Side-chain swaps in a minibinder for an Anaerolineae response regulator

The target is a response regulator from an Anaerolineae bacterium, possibly a single domain of the protein.

Target sequence: MIRRILIVDDDPDILLLLTRSLTLVGPDYQLEVCQSGTEALTLGQIRPFDLVISDYSMDDLNGLQLASKLKERQPELKVILMSGNGYAGLAQKTAEAGLNGFISKPFKLAKVFETVRAVLEA

Starting binder sequence: MSPAERRAYEAFRALGMTPEAAYRDYRFAKLLVKNYFPDYSPERVEALVAEAARRDDREARRLGLDEEEKRSPRYIDRIAYDFVEDLAREAEQ

Here is the predicted structure of the unmutated complex.
């Protein structure tokens, strides 16, 4: 079964880096990307995903708000948050929200691959 | 395009790619280096990107890859990825 992953980040360079990297290594994933939380929410209302990888710091809808709204329709959705901001306690907030992983920016791609695989296989 | 950027781009062109493919692969390699080493100067970033392209050429010769294989985005991205991972491990020591 091919896993469907949505990648959400307002930085198009991060989207390019992650999509080419995830296509390069690991299992075949079906990857979709978008640059805003509102667009991601719309996509999540149209179709299910196995995993959402979302930046936290987005102007319209932050990653925690996005995850909460997506899980209203899809309670078993797996979510990984990414952040390069120095927000104190964000990793803890991620865990308290019941989300499945957290990745600090900048990141090594091996850590991203390990986290994605572990989350999807759990 | 700065002189360092031109040299790095030309290193990908030397692999026998079309201009468009060379720029696409140069850009991905540059994003890799910048992501792993965000504090490196632009000039140092470009030098490392050029080295990734040269490593690609040496590795393709060692493996005996045909022209189609060595120009595939999958192979080129893998070599750039492996190069940057090696650099990151060295930096941790």
């Amino acid at each position: 079964m091919i896993r469907r992953i949505l990648i959400v980040d307002d930085d198009p360079d991060i989207l390019l880096l992650l999509t080419r990297s995830l296509t390069l290594v690991g299992p075949d994933y079906q990857l979709e990307v978008c640059q805003s939380g509102t667009e991601a929410l719309t996509l999540g209302q149209i179709r299910p995903f196995d995993l959402v990888i979302s930046d936290y710091s987005m102007d319209d809808l932050n990653g925690l708000q996005l995850a909460s709204k997506l899980k209203e329709r899809q309670p078993e959705l797996k979510v990984i948050l990414m952040s390069g901001n120095g927000y104190a306690g964000l990793a803890q907030k991620t865990a308290e929200a019941g989300l499945n992983g957290f990745i600090s920016k900048p990141f090594k791609l091996a850590k991203v691959f390990e986290t994605v695989r572990a989350v999807l296989e759990a | 395009m700065s002189p360092a950027e031109r040299r790095a781009y030309e290193a990908f062109r030397a692999l026998g790619m079309t201009p468009e493919a060379a720029y696409r692969d140069y850009r991905f390699a540059k994003l890799l280096v910048k992501n792993y080493f965000p504090d490196y100067s632009p000039e140092r970033v470009e030098a490392l990107v050029a080295e990734a392209a040269r490593r690609d050429d040496r590795e393709a010769r060692r493996l005996g890859l045909d022209e189609e294989e060595k120009r595939s985005p999958r192979y080129i991205d893998r070599i750039a990825y492996d190069f940057v991972e090696d650099l990151a491990r060295e930096a941790e020591q």

All structures and binding effects described here are computer predictions, not measurements.

Step 1. For the swap Tyr81Leu, predicted binding is about unchanged from the current lead, the starting binder. Tyr81, on the binder's fifth helix, rests against the target's Leu109 and Phe113. The smaller leucine keeps only Leu109, so a nonpolar side chain with less reach seems adequate here. The tyrosine stays.

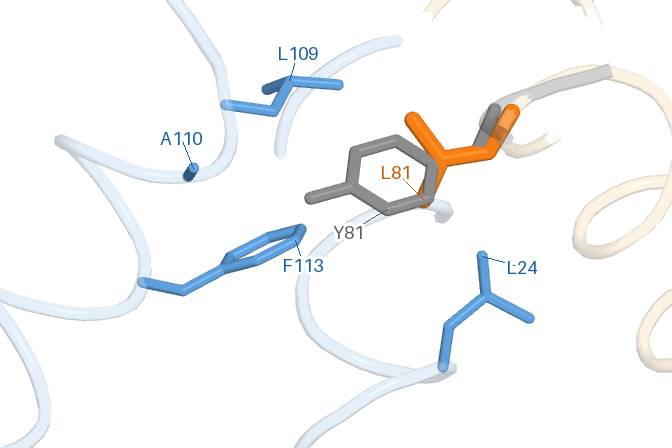
Tyr81Leu beside the target's Leu24, Leu109, Ala110 and Phe113, with the old side chain gray, the new one orange and target residues blue. In every panel, a dashed line is a polar contact in that particular model; a bond that most other predictions lack is treated as absent in the text.

Step 2. Predicted binding after Leu31Phe is weaker. Leu31, on the binder's second helix, lies against the target's Asp13 and Leu16. With phenylalanine the complex cannot be modelled reliably, so there are no new contacts to compare. A rigid ring may fit this spot poorly, and leucine is retained.

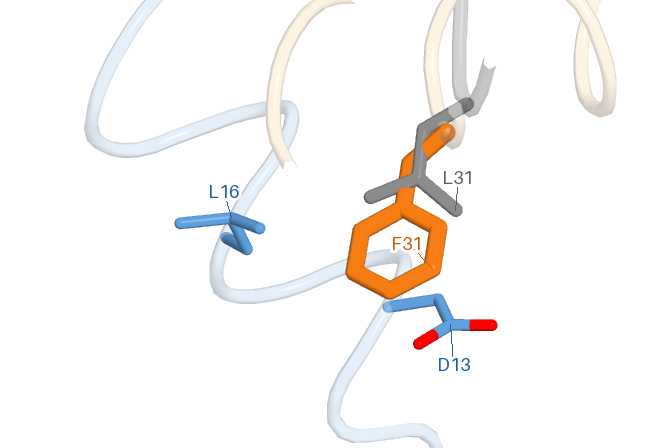
Leu31Phe with the target's Asp13 and Leu16.

Step 3. The binder carrying Arg24Phe/Glu85Asp is expected to roughly match the current lead. Binder Arg24, on helix 2, sits near the target's Arg20, pairing two positive charges. Phenylalanine removes that repulsion and keeps a backbone hydrogen bond to Arg20. On helix 5, Glu85 only grazes target residues 108 to 110, and the shorter aspartate makes no lasting contact. Gains and losses may cancel, since binder Tyr36 also lets go of the target's Lys108 and Leu109 backbone. Neither swap is kept.

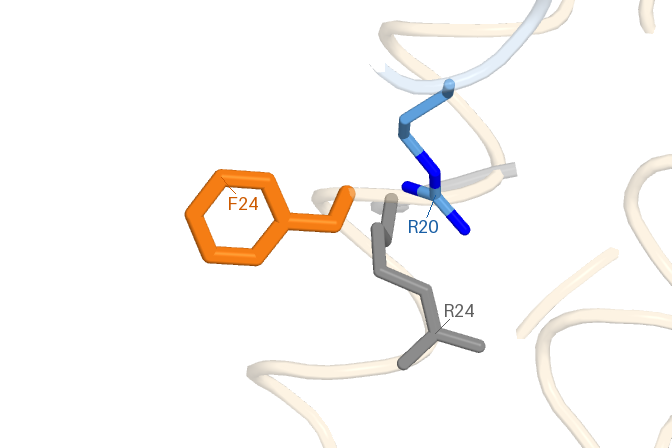
Arg24Phe with the target's Arg20.

Step 4. For Phe28Leu, predicted binding is weakened relative to the current lead. Phe28, on helix 2, covers the target's Leu17 and Arg20, and a flat ring suits both a leucine and an arginine's long stem. The variant's placement is too uncertain to interpret, but leucine plausibly offers too little surface. Phe28 remains.

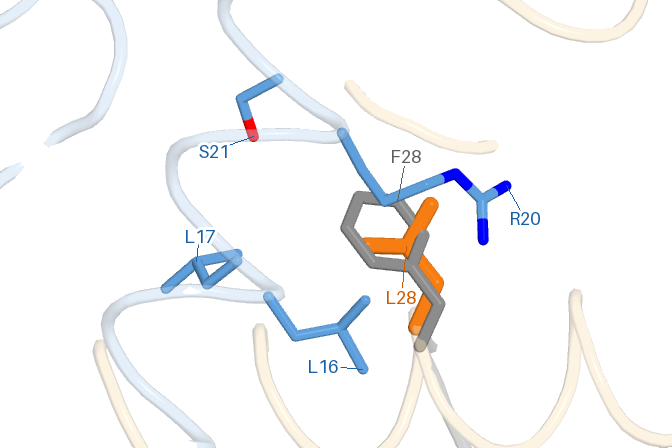
Phe28Leu with the target's Leu16, Leu17, Arg20 and Ser21.

Step 5. Predicted binding after Arg24Leu is much stronger. The binder's new leucine only brushes the target's Leu16 and Arg20, so relief of the charge repulsion is a likelier cause than added packing. That explanation is incomplete, because phenylalanine also removed the charge, without a gain, albeit alongside another swap. Nearby, binder Leu31 reaches the target's Leu17, and binder Asn35 takes over from Tyr36 in hydrogen bonding to the target's Leu109 backbone. This design becomes the current lead.

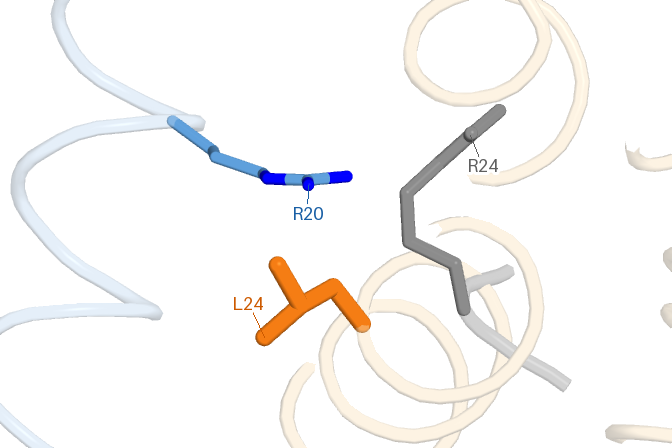
Arg24Leu with the target's Arg20.

Step 6. The binder carrying Asp25Thr/Tyr81Phe is predicted to outperform the current lead. On helix 2, threonine replaces a salt bridge to the target's Arg20 with a hydrogen bond. The ring at binder position 81, by now against the target's Leu24 and Phe113, loses its hydroxyl and also reaches the target's Val25. A fully nonpolar ring should suit that greasy patch, but the credit cannot be assigned to either swap alone. Both are carried forward.

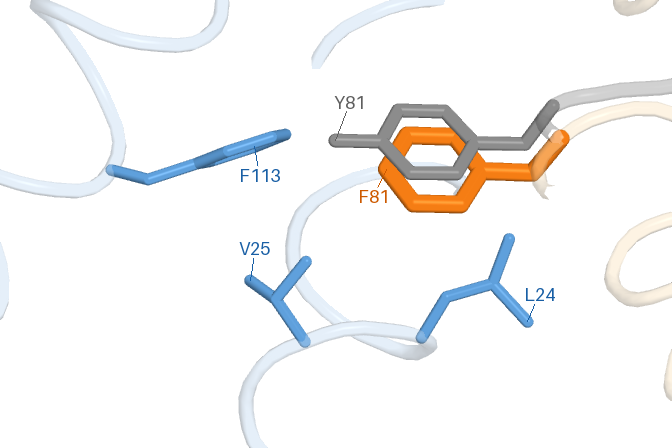
Tyr81Phe with the target's Leu24, Val25 and Phe113.

Step 7. For Arg27Val, predicted binding is greatly weakened. Arg27, on helix 2, forms a salt bridge with the target's Asp13 while leaning on its Leu16. Valine keeps the Leu16 contact but offers the aspartate no partner, and the binder settles in a different pose. A long side chain with a polar tip probably helps hold the helix in position. The swap is dropped.

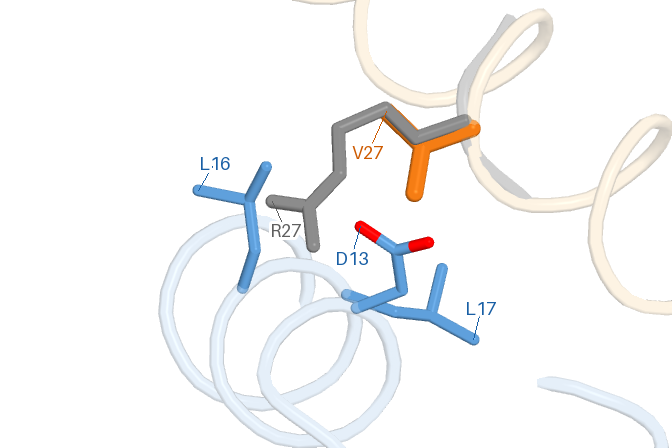
Arg27Val with the target's Asp13, Leu16 and Leu17, the old binder superimposed on the new pose.

Step 8. Predicted binding after Asp56Ala/Ser72Asn is stronger. Position 56 is on the binder's third helix and position 72 is in a loop, and neither has a stable contact with the target before or after. Binder Arg74 newly meets the target's Thr23, which could reflect a small shift in the fold, but the contacts do not really explain the gain. Both swaps join the current lead.

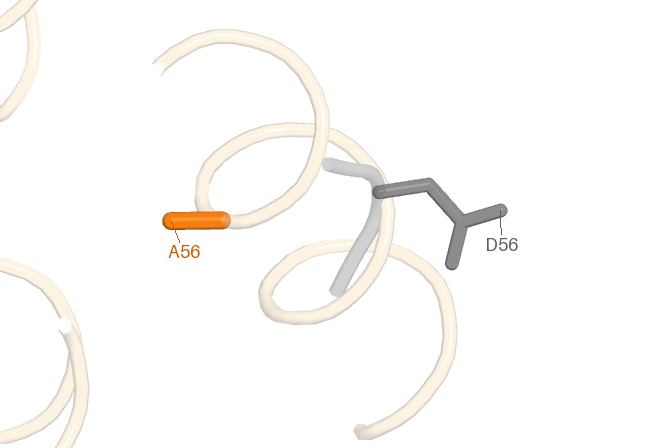
Asp56Ala, with the old binder superimposed on the new pose and no target residue near enough to draw.

Step 9. The binder carrying Leu24Glu/Leu31Met is expected to bind less well than the current lead. Glutamate turns a glancing contact with the target's Arg20 into a salt bridge. Methionine keeps the target's Asp13 and Leu17 but loses Leu16, and binder Asn35 loses its hydrogen bond to the target's Leu109 backbone. Those losses may outweigh the new charge pair, and both leucines stay.

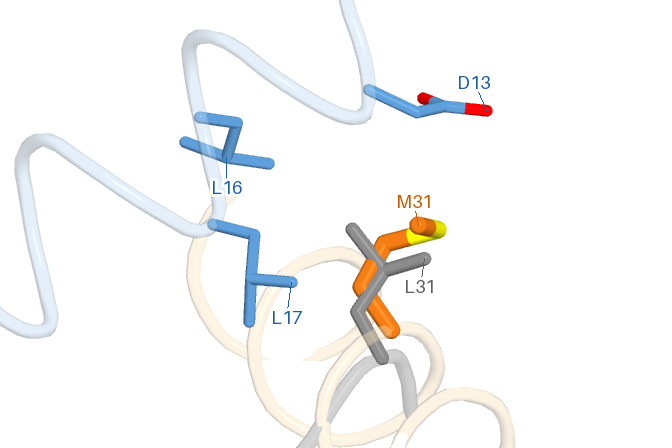
Leu31Met with the target's Asp13, Leu16 and Leu17.

Step 10. For Leu24Met/Phe28Leu, predicted binding is greatly weakened relative to the current lead. Methionine settles against the target's Leu16. Phe28 by now spans the target's Leu16, Leu17, Arg20, Ser21 and Leu24, whereas leucine reaches only Leu17 and Arg20. Since Phe28Leu also fared worse alone in step 4, the missing ring is the likelier cause. The pair is discarded.

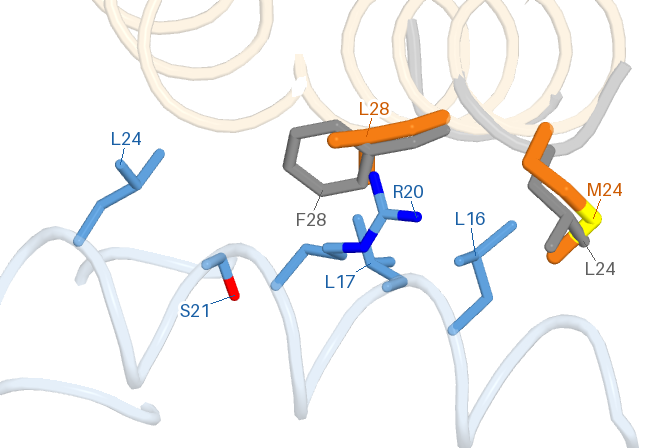
Phe28Leu and Leu24Met with the target's Leu16, Leu17, Arg20, Ser21 and Leu24.

Step 11. Predicted binding after Leu24Glu/Arg74Asn is about the same. Glutamate again forms a salt bridge with the target's Arg20. On helix 5, asparagine gives up the arginine's contact with the target's Thr23 and merely skims the target's Leu24. The bridge brings no net gain, perhaps because exposed charges are already well satisfied by water. This result also points toward Leu31Met as the cost in step 9, though it does not isolate it. Neither swap is adopted.

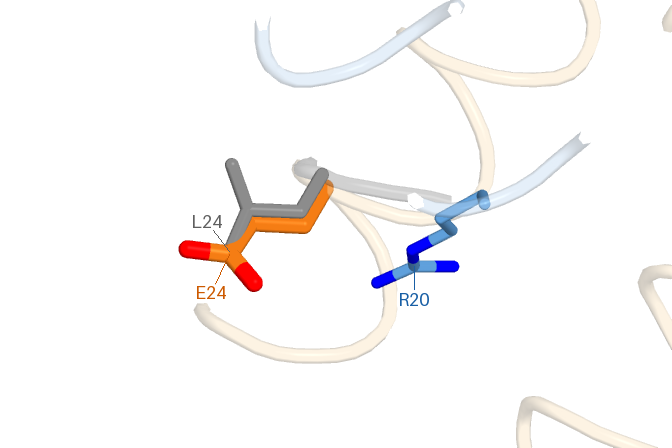
Leu24Glu with the target's Arg20.

Step 12. The binder carrying Arg27Gln is predicted to bind about as well as the current lead. Glutamine replaces the salt bridge to the target's Asp13 with a hydrogen bond and still lies along the target's Leu16. Set beside valine in step 7, this suggests that the position needs reach and a hydrogen-bond donor more than a positive charge. With no gain, Arg27 stays.

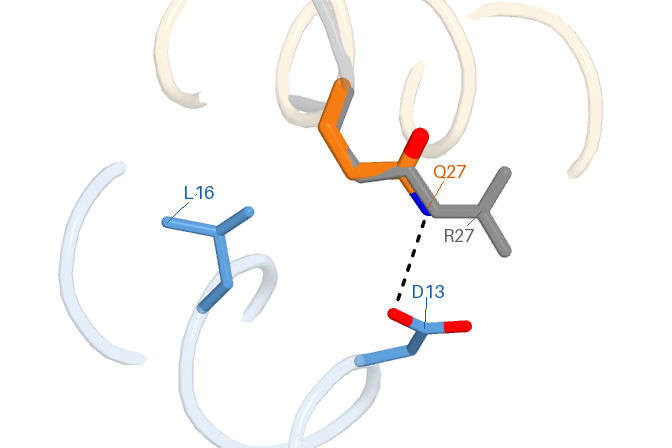
Arg27Gln with the target's Asp13 and Leu16.

Step 13. For Phe28Glu/Arg74His, predicted binding is greatly weakened. The swaps remove the ring that covers the target's helix from Leu16 to Leu24 and the arginine that touches its Thr23. No dependable model of the complex emerges. A carboxylate among the target's leucines is the likelier problem, particularly as position 74 tolerated a change in step 11. Both swaps are dropped.

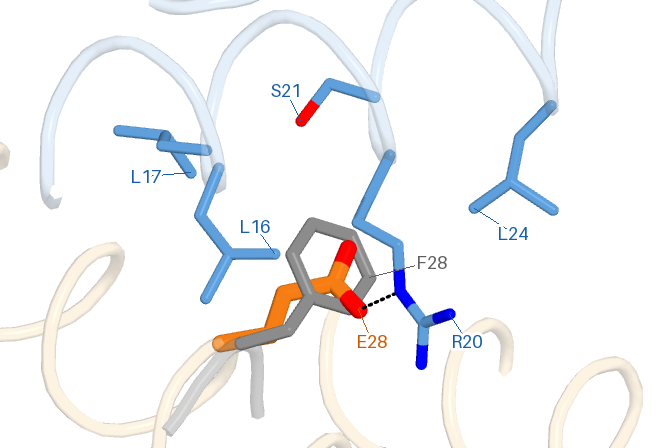
Phe28Glu with the target's Leu16, Leu17, Arg20, Ser21 and Leu24.

Step 14. Predicted binding after Thr25Leu is essentially the same. Leucine cannot make threonine's hydrogen bond to the target's Arg20 and has only a faint contact with it, while binder Tyr36 gains a contact with the target's Leu109. The hydrogen bond therefore looks dispensable, although Thr25 remains in the current lead.

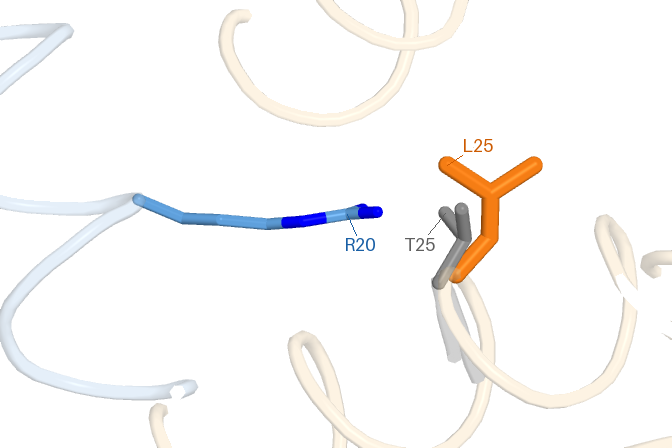
Thr25Leu with the target's Arg20.

Step 15. The binder carrying Leu63Arg is expected to perform much like the current lead. Neither side chain at this helix 3 position makes lasting contact with the target, so the added charge probably has nothing there to attract or repel. The swap is not kept.

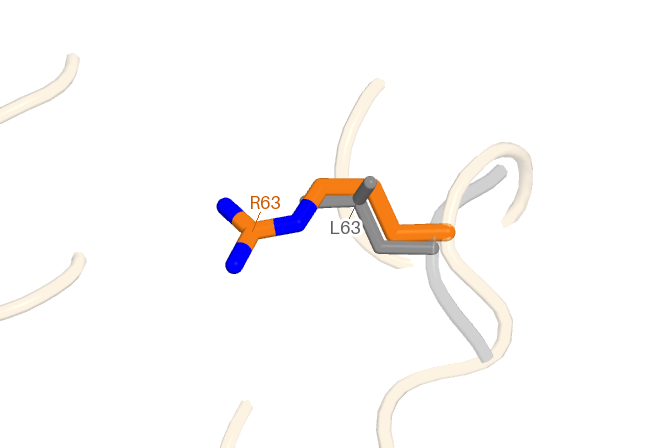
Leu63Arg, with no target residue near enough to draw.

Step 16. For Phe28Thr/Arg74Ile, predicted binding is greatly weakened relative to the current lead. Threonine retains the target's Leu17 and Arg20 but loses its Leu16, Ser21 and Leu24. Isoleucine touches the target's Leu24 where the arginine touched Thr23. Binder Asn35 also loses hold of the target's Leu109, whose backbone bonds to binder Tyr36 instead. The shrunken footprint at position 28 echoes step 10 and probably accounts for much of the drop. Neither swap is retained.

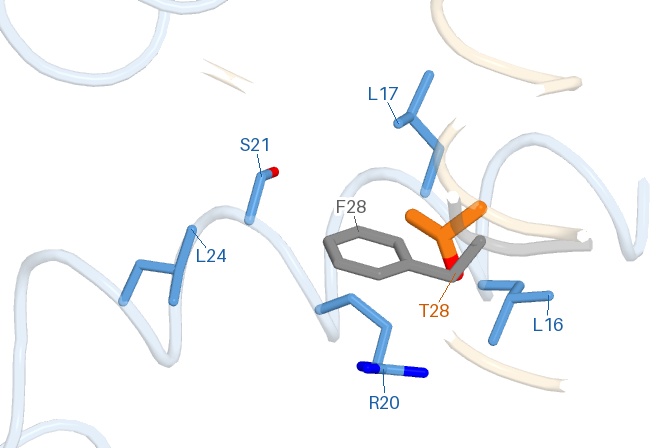
Phe28Thr with the target's Leu16, Leu17, Arg20, Ser21 and Leu24.

Step 17. Predicted binding after Leu31Arg/Arg78His is much weaker. Arg31 lies against the target's Asp13, Ile14 and Leu17, losing Leu16 and forming no salt bridge with the aspartate. On helix 5, histidine still touches the target's Leu24 but lacks the arginine's hydrogen bond to that residue's backbone. Binder Phe28 also slips off the target's Ser21 and Leu24. An unpaired charge in a largely nonpolar spot may unsettle helix 2, though either swap could contribute. Both are rejected.

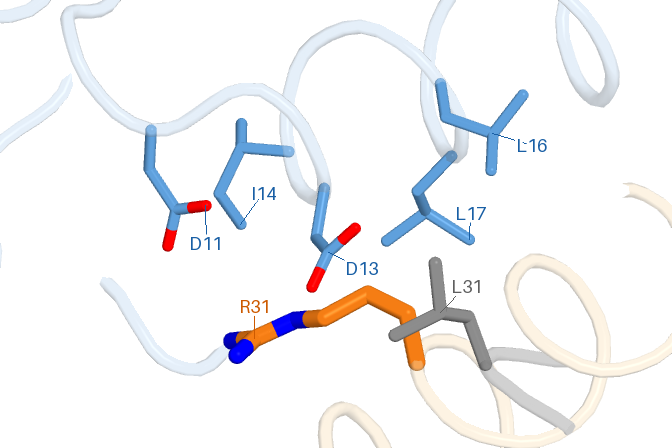
Leu31Arg with the target's Asp11, Asp13, Ile14, Leu16 and Leu17.

Step 18. The binder carrying Phe28Trp/Arg78Gln is predicted to roughly match the current lead. Tryptophan preserves the ring's contacts with the target's Leu16, Leu17, Arg20 and Leu24, and it hydrogen bonds to the target's Ser21. A large aromatic thus seems to be what position 28 needs. Glutamine, like histidine, touches the target's Leu24 without the backbone bond, which makes Leu31Arg the stronger suspect in step 17. The current lead is unchanged.

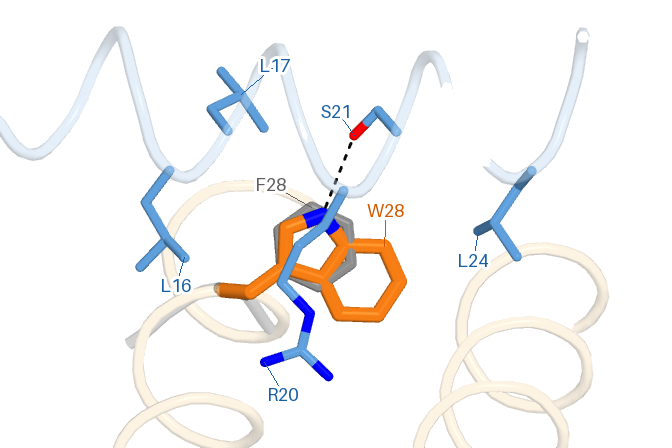
Phe28Trp with the target's Leu16, Leu17, Arg20, Ser21 and Leu24.

Step 19. For Asn35Gln/Asp77Glu, predicted binding is greatly weakened. Each swap lengthens a side chain by one carbon. Asn35, on helix 2, hydrogen bonds to the backbone of the target's Phe107 and Leu109. Glutamine keeps the Phe107 bond but leaves Leu109, resting on the target's Leu17 and Phe107. On helix 5, glutamate preserves the aspartate's salt bridge to the target's Arg20 and its contact with the target's Leu24. Binder Thr25, Phe28 and Arg74 all lose contacts, so extra length at either site may nudge the helices out of place. Neither swap is kept.

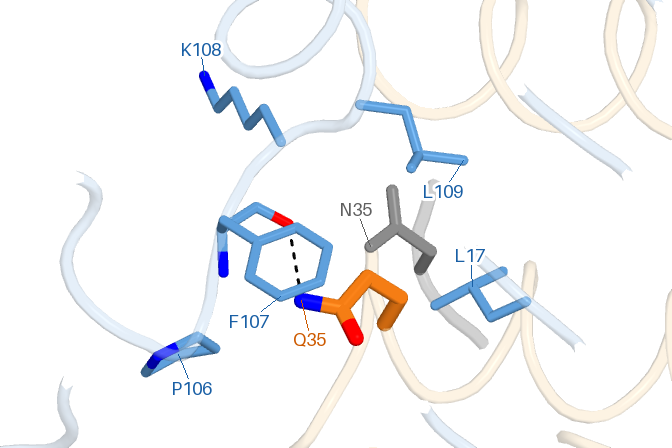
Asn35Gln with the target's Leu17, Pro106, Phe107, Lys108 and Leu109.

The best design overall is the one from step 8, carrying Arg24Leu/Asp25Thr/Asp56Ala/Ser72Asn/Tyr81Phe. Its interface is modelled with confidence, and it is predicted to bind far better than the starting binder.

Final binder sequence: MSPAERRAYEAFRALGMTPEAAYLTYRFAKLLVKNYFPDYSPERVEALVAEAARRADREARRLGLDEEEKRNPRYIDRIAFDFVEDLAREAEQ

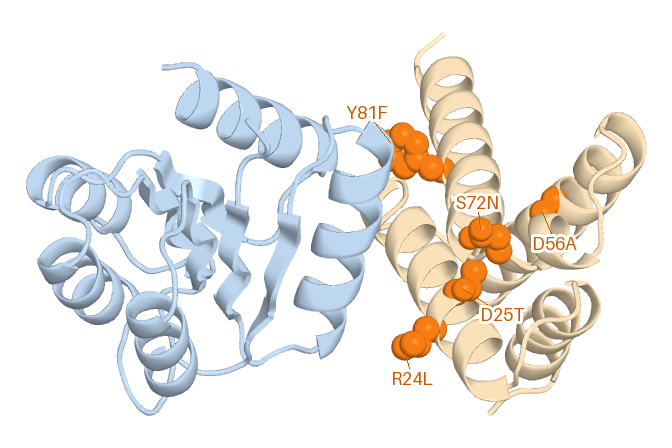
The whole final complex, with the target pale blue, the binder pale orange and side chains that differ from the start shown as orange spheres.

For this target, the predictions favor a binder whose second and fifth helices cover the nonpolar face formed by the target's Leu16, Leu17, Leu24, Val25 and Phe113. At the center, binder position 28 wants a large aromatic, either phenylalanine or apparently tryptophan, and position 31 does best with leucine. Position 81 suits a nonpolar side chain, with phenylalanine in the best design.

Around that core, the predictions favor well-placed polar groups. Binder position 27 needs a long hydrogen-bond donor, arginine or glutamine, for the target's Asp13. The short Asn35 meets the backbone of the target's Phe107 and Leu109, and Asp77 pairs with the target's Arg20, though those two binder positions were only changed together. Beside the target's Arg20, binder position 24 does far better with leucine than with arginine, and an extra salt bridge there shows no net benefit. Binder positions 25, 74 and 78 appear more forgiving.

The predictions argue against arginine at binder position 24, a smaller or charged residue at 28, a short nonpolar residue at 27, a ring or probably a charge at 31, and lengthening 35 and 77 together.